# Shaping a nanobody interface against nucleoside diphosphate kinase

Target, nucleoside diphosphate kinase: MTIQYTFSMIKPDVIKRNKIGQVNTYLENAGLKIVAQKMKFLTKYEAECFYDEHRARSFFNSLVEYITSGAVVLQVLKGEDAITLNRTIMGATNPAEAKEGTIRKDLGESIEANSIHGSDSENSAKREIKFFFSKSEIIE

Starting nanobody, numbered sequentially along the chain: QLQLVESGGGLVQAGGSMRLSCAASGTIANYAMGWHRQAPGKQRELVAKIVGKYIIQDDSVKGRFTISRDNTKNTVYLQMNSLKVEDTAVYYCAARRIFLFERPYWGQGTQVTVSS

Predicted structure:
């Protein structure tokens, strides 16, 4: 049982529907504490750098277009086994395959418009947090 | 201050089933509840954890073990099916307060022995 930090990004589809609060209720009710948060429009450059590991994939350009199509909420979550717990709360990437009670089952519209991004490993969590947040922006 | 008491362990043949119970001395609604196990000479490892309605479990027990909780009885269960000799271990109940990130509470453990 390890206290961890993980990165979370609420995607434009959620914000367009005024559902930021609903998404964060799922996270907080499951025992994840939000310890940093900001809302912004990502530049194309930021989106490309954030998703650089997918640059050679066929879906890369559409992913970048999607995530820059509106504002996002960037946040850092703290909790016991937070990386695995967050991804459990999120549900499967394809909302049609997501389990009952997950964010993506309830709110997801498509594989791209699937409500929320969460880090998939400790390494990606550290990288993604550092990409958007300084130490001073994170509440311990 | 929260006390946890495991029960239901014992000897079982491979392929068999067993249900462990963990009784808490107080409300568990605001706790992440889990089962861990420690085989001889090995480190304690997570078996399954339940936080609200969300379940995390080790890949080695997926499809065979089911964690559940009854908040009205302050009790957590581990249903173990299709038991294997490698499931032999002391099984511990654990609880950690959600959001406060204090040290977890542990039970004393219950022995599960799976014979071939």

All structures and binding outcomes here were predicted by computer rather than measured.

## The CDR2 and CDR3 loops

The first variant carried K53Q in the binder's CDR2, where Lys53 lay against target Gly101. Its predicted affinity was maintained. Gln53 only grazed target Glu100 and Gly101, and binder Phe99 lost contact with target Glu28, so neither original contact appeared essential. The starting sequence remained the working design.

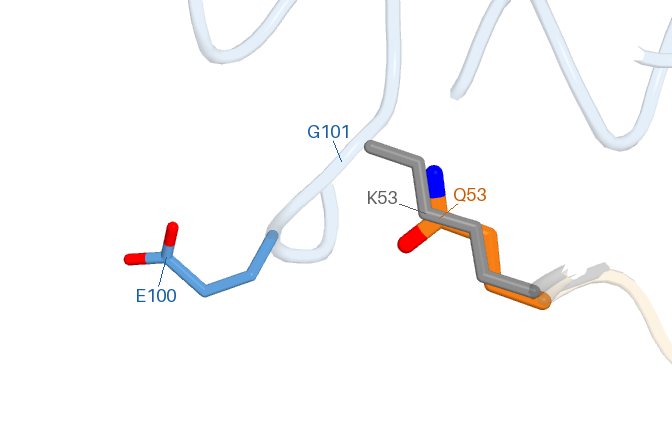
K53Q beside target Glu100 and Gly101, with the old side chain gray, the new one orange and target residues blue. In every panel, a dashed line is a polar contact in that particular model; some don't hold up in repeat predictions, and the text doesn't count them.

I55S and I98N together replaced Ile55, which brushed target Thr88, and Ile98, which rested on target Gly31. The pair seemed to diminish predicted affinity greatly and was discarded. No reliable bound arrangement emerged. Lost hydrophobic packing was a plausible cause, but the two mutations' effects could not be separated.

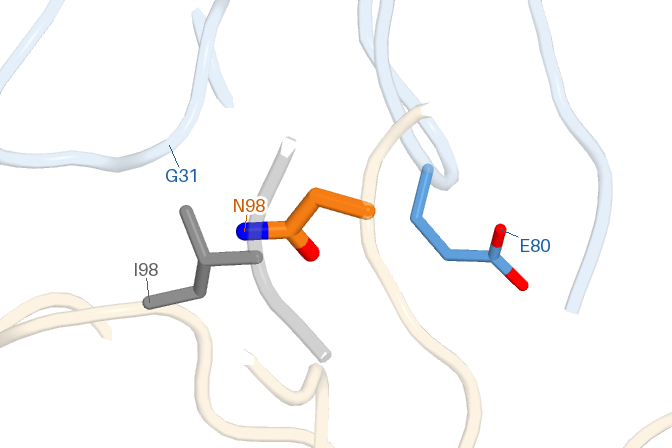
I98N with target Gly31 and Glu80.

R96Y replaced a CDR3 arginine that touched target Ile3 and formed a salt bridge with target Glu80. The variant's modelled grip was far looser than before, and it could not be placed on the target with confidence. A neutral, rigid ring was probably a poor substitute for a flexible cation beside that carboxylate.

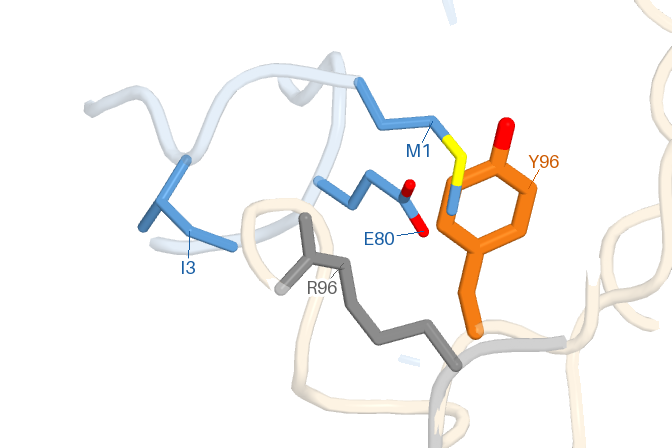
R96Y overlaid on the working design's pose, with target Met1, Ile3 and Glu80.

F99H and F101L changed two CDR3 phenylalanines. Phe99 had contacted target Glu28, Gly31, Leu32 and Lys33, and Phe101 target Ile3, Lys33, Lys78 and Gly79. By prediction, the pair likely made the nanobody a tighter binder, and both mutations entered the working design.

His99 now met target Asn29, and Leu101 kept only Lys78. Binder Ile98 and Trp106 also lost their respective contacts with target Gly31 and Met1. These sparser contacts did not explain the gain, and neither mutation could be credited alone.

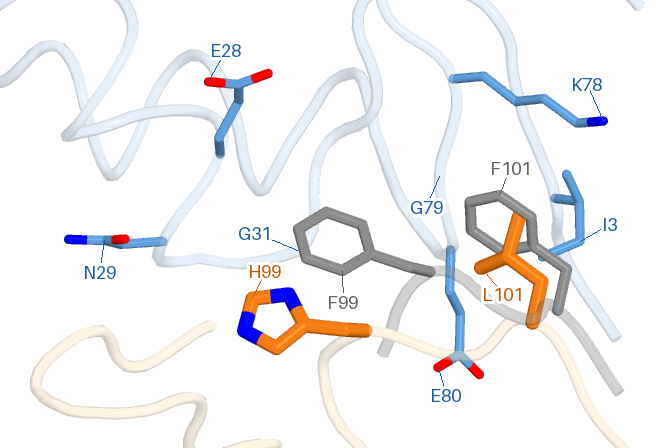
F99H and F101L with target Ile3, Glu28, Asn29, Gly31 and Lys78.

## CDR2 and the target helices

K53T and I56D altered the lysine beside target Gly101 and the isoleucine nestled against Thr84 and Leu85 of a target helix. There was reason to expect much weaker binding, and the pair was dropped. Without a dependable structure, the cost of burying aspartate against Leu85 was only a suspicion, and K53T might have contributed.

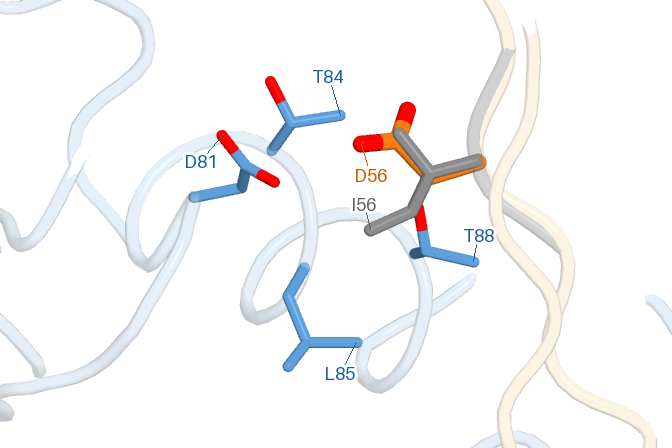
I56D overlaid on the working design's pose, with target Asp81, Thr84, Leu85 and Thr88.

I56Q changed only the isoleucine on target Thr84 and Leu85. The variant's computed affinity decreased sharply, and its position on the target was unresolved. Because glutamine is uncharged, the result suggested that losing isoleucine's shape and nonpolar surface was damaging even without an added charge.

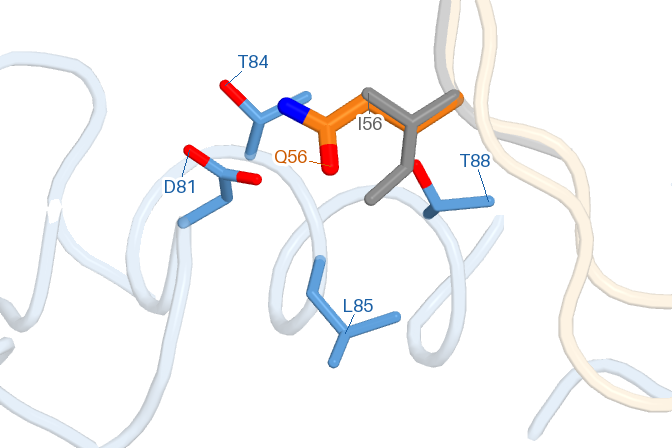
I56Q overlaid on the working design's pose, with target Thr84 and Leu85.

Y54W enlarged a ring that lay against target Ala30, Thr88 and Ile89 and hydrogen-bonded to the backbone of target Gly101. The mutation seemed to leave predicted affinity intact. Trp54 kept Thr88 and Ile89 and exchanged Ala30 for target Thr102, while binder Lys53 took over hydrogen bonding to Gly101. Either aromatic ring could apparently cover this patch, and the working design kept Tyr54.

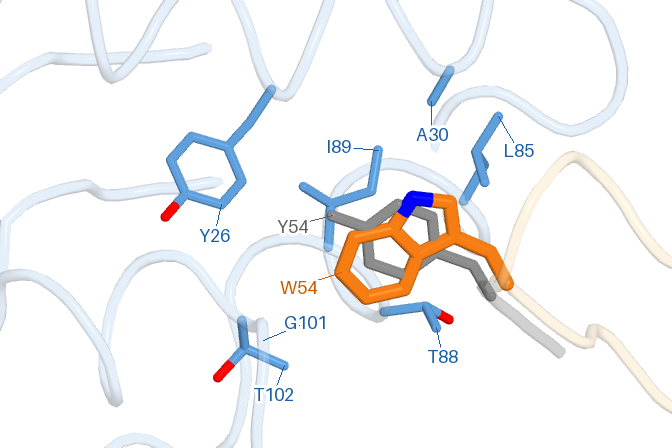
Y54W with target Ala30, Thr88, Ile89, Gly101 and Thr102.

## Around the Lys78–Glu80 strand and neighboring helices

R96H and I98N removed the arginine paired with target Glu80 and the isoleucine that now leaned on target Ala30. The variant's predicted grip was much looser than before, with no trustworthy binding geometry. Histidine, shorter and mostly neutral, would be unlikely to preserve the salt bridge, although the polar Asn98 could have shared the blame.

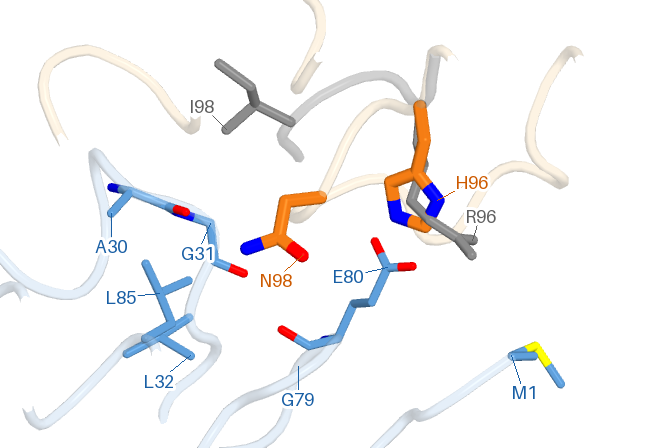
R96H and I98N overlaid on the working design's pose, with target Ala30, Gly31 and Glu80.

L101M exchanged the leucine on target Lys78 for an unbranched hydrophobic residue. In the model, this likely made the binder neither tighter nor looser. Met101 settled against target Gly79 instead, suggesting some freedom in nonpolar shape here. Leu101 was retained.

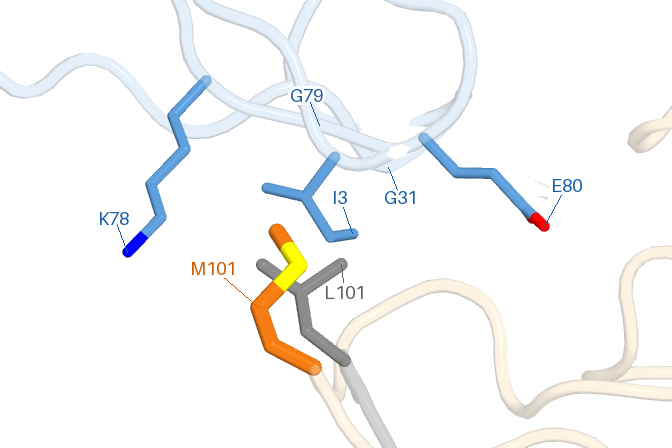
L101M with target Lys78, Gly79 and Glu80.

Y54V removed the CDR2 ring that spanned target Ala30, Thr88 and Ile89, along with its hydrogen bond to Gly101. Binding was expected to be far weaker, and no convincing complex was obtained. Unlike tyrosine or tryptophan, valine was probably too short to reach across the helical surface.

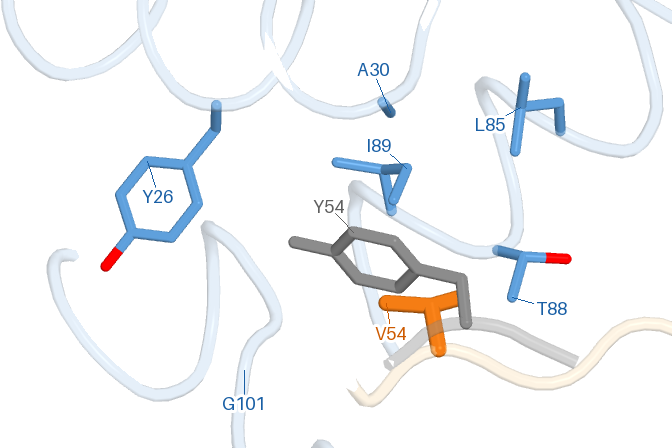
Y54V with target Ala30, Thr88, Ile89 and Gly101.

K49Y replaced the CDR2 lysine that formed salt bridges with target Glu80 and Asp81. The variant's predicted affinity decreased steeply, and its bound orientation was uncertain. As at binder position 96, the likely problem was a bulky neutral ring where the acidic patch favored a positive charge.

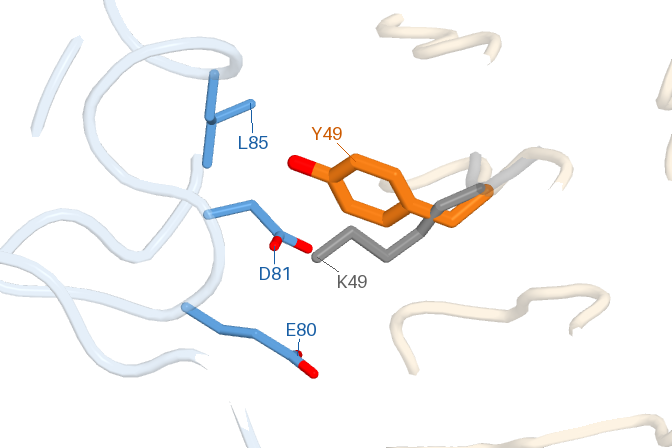
K49Y overlaid on the working design's pose, with target Glu80, Asp81 and Leu85.

R96N put a short amide in place of the arginine that lay along target Glu80 and paired with its charge. It seemed to diminish computed affinity, so Arg96 stayed. Asn96 hydrogen-bonded to Glu80 but lost the packing and the salt bridge. This partial replacement may explain why the penalty was milder than with tyrosine.

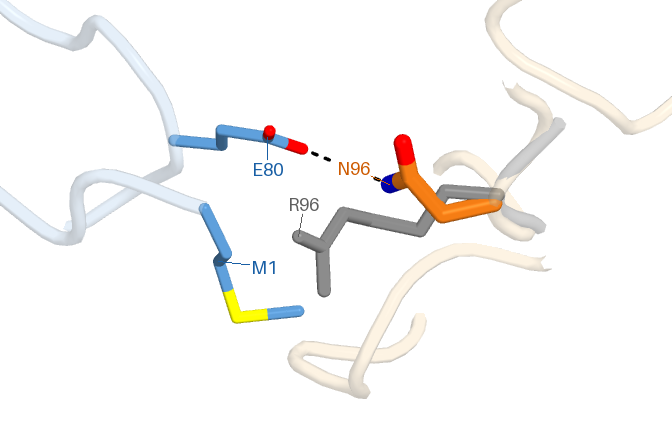
R96N with target Met1 and Glu80.

L101D substituted a carboxylate for the leucine resting on target Lys78. The variant's modelled grip was looser than before, and it was set aside. Despite the nearby positive charge, Asp101 made no lasting contact with the target. Lysine also has a long hydrocarbon stem, and this site apparently offered nonpolar packing more readily than an ion pair.

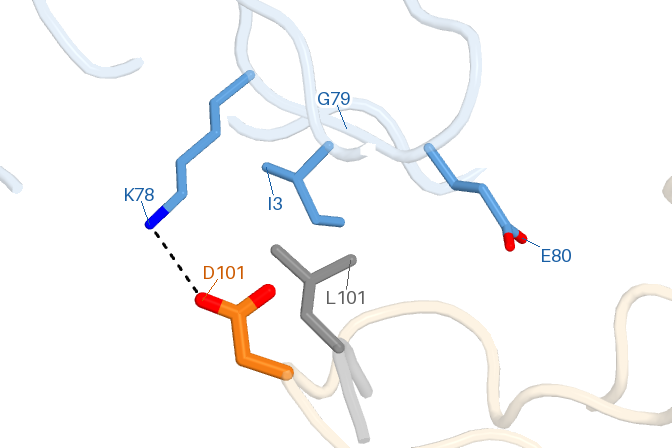
L101D with target Ile3, Lys78, Gly79 and Glu80.

## The helical surfaces at Asn29, Ala30 and Leu85

H99K changed the CDR3 histidine that touched target Asn29. The prediction was that it likely made a tighter binder, and it joined the working design. Lys99 preserved the contact with Asn29 and added a hydrogen bond to it. Its flexible chain may have positioned a donor better than the histidine ring could.

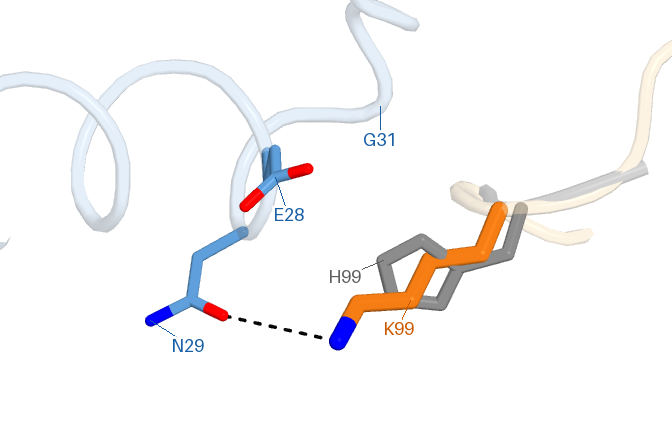
H99K with target Glu28, Asn29 and Gly31.

V51Y and I56Y introduced rings where Val51 met target Ala30 and Ile56 met target Thr84 and Leu85. There was reason to expect far weaker binding, and neither mutation was kept. The model found no secure placement. Crowding against the helices was a reasonable inference, though either tyrosine could have been responsible.

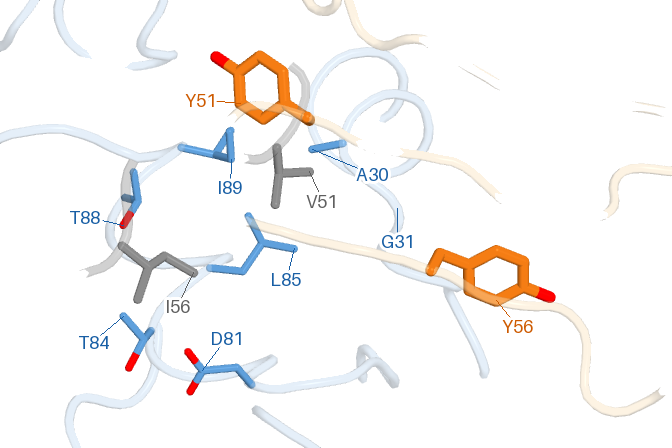
V51Y and I56Y with target Ala30, Thr84 and Leu85.

G52L added a side chain at a CDR2 glycine that had no persistent target contact. The variant's predicted affinity increased, and it became the working design. Leu52 lay against target Asn29 and Ala30, probably extending the interface over surface that glycine could not reach.

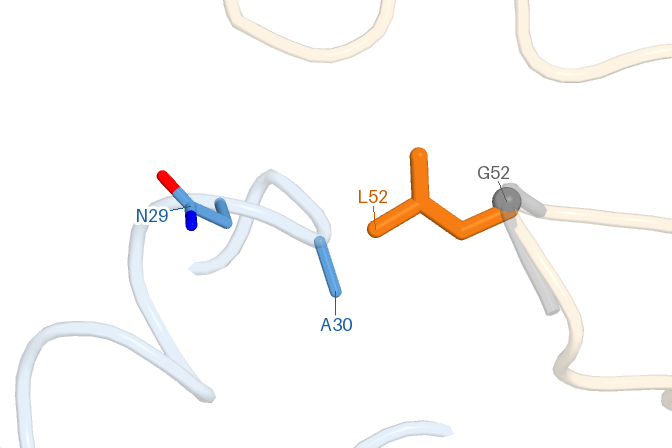
G52L with target Asn29 and Ala30.

I56T replaced the isoleucine on target Thr84 and Leu85 with a smaller, more polar residue that is also β-branched. It seemed to diminish predicted affinity severely, leaving no well-defined complex. Branching alone was apparently insufficient, and the site probably needed isoleucine's size and hydrophobicity.

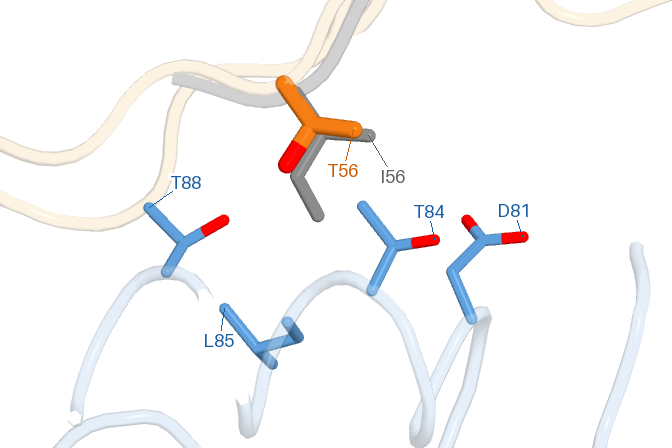
I56T overlaid on the working design's pose, with target Thr84 and Leu85.

## The whole interface

The best design carried G52L, F99K (by way of histidine) and F101L. It was predicted to bind far better than the starting nanobody, with moderate confidence in the modelled interface.

Final sequence: QLQLVESGGGLVQAGGSMRLSCAASGTIANYAMGWHRQAPGKQRELVAKIVLKYIIQDDSVKGRFTISRDNTKNTVYLQMNSLKVEDTAVYYCAARRIKLLERPYWGQGTQVTVSS

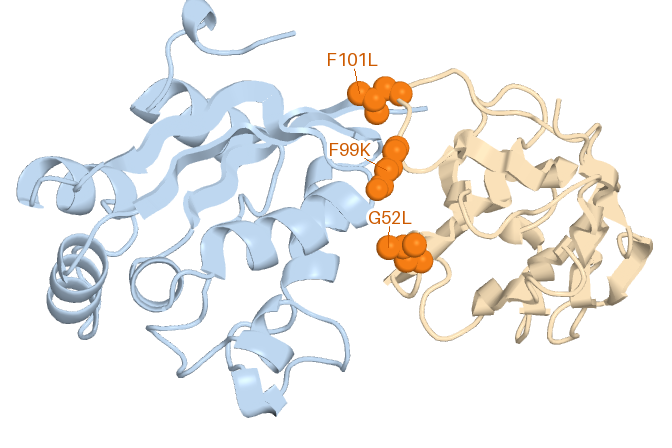
The final complex, with the target pale blue, the binder pale orange and side chains that differ from the start as orange spheres.

The predictions favored long, positively charged side chains facing the target's acidic patch: binder Lys49 against Glu80 and Asp81, and binder Arg96 against Glu80. Along the target helix bearing Thr84, Leu85, Thr88 and Ile89, they favored isoleucine at binder position 56 and a large aromatic residue, tyrosine or tryptophan, at 54.

Around target Asn29 and Ala30, the preferred binder residues were Leu52 and Lys99, although the final model kept only the packing of Lys99, without its hydrogen bond. Binder Val51 and Ile98 also covered Ala30 and seemed prudent to keep, though neither was mutated alone. At binder position 101, leucine or methionine suited the target strand at Lys78 and Gly79.

The predictions argued against neutral replacements at binder positions 49 and 96, a small side chain at 54, polar residues at 56, and an acidic residue at 101, even with a target lysine close by.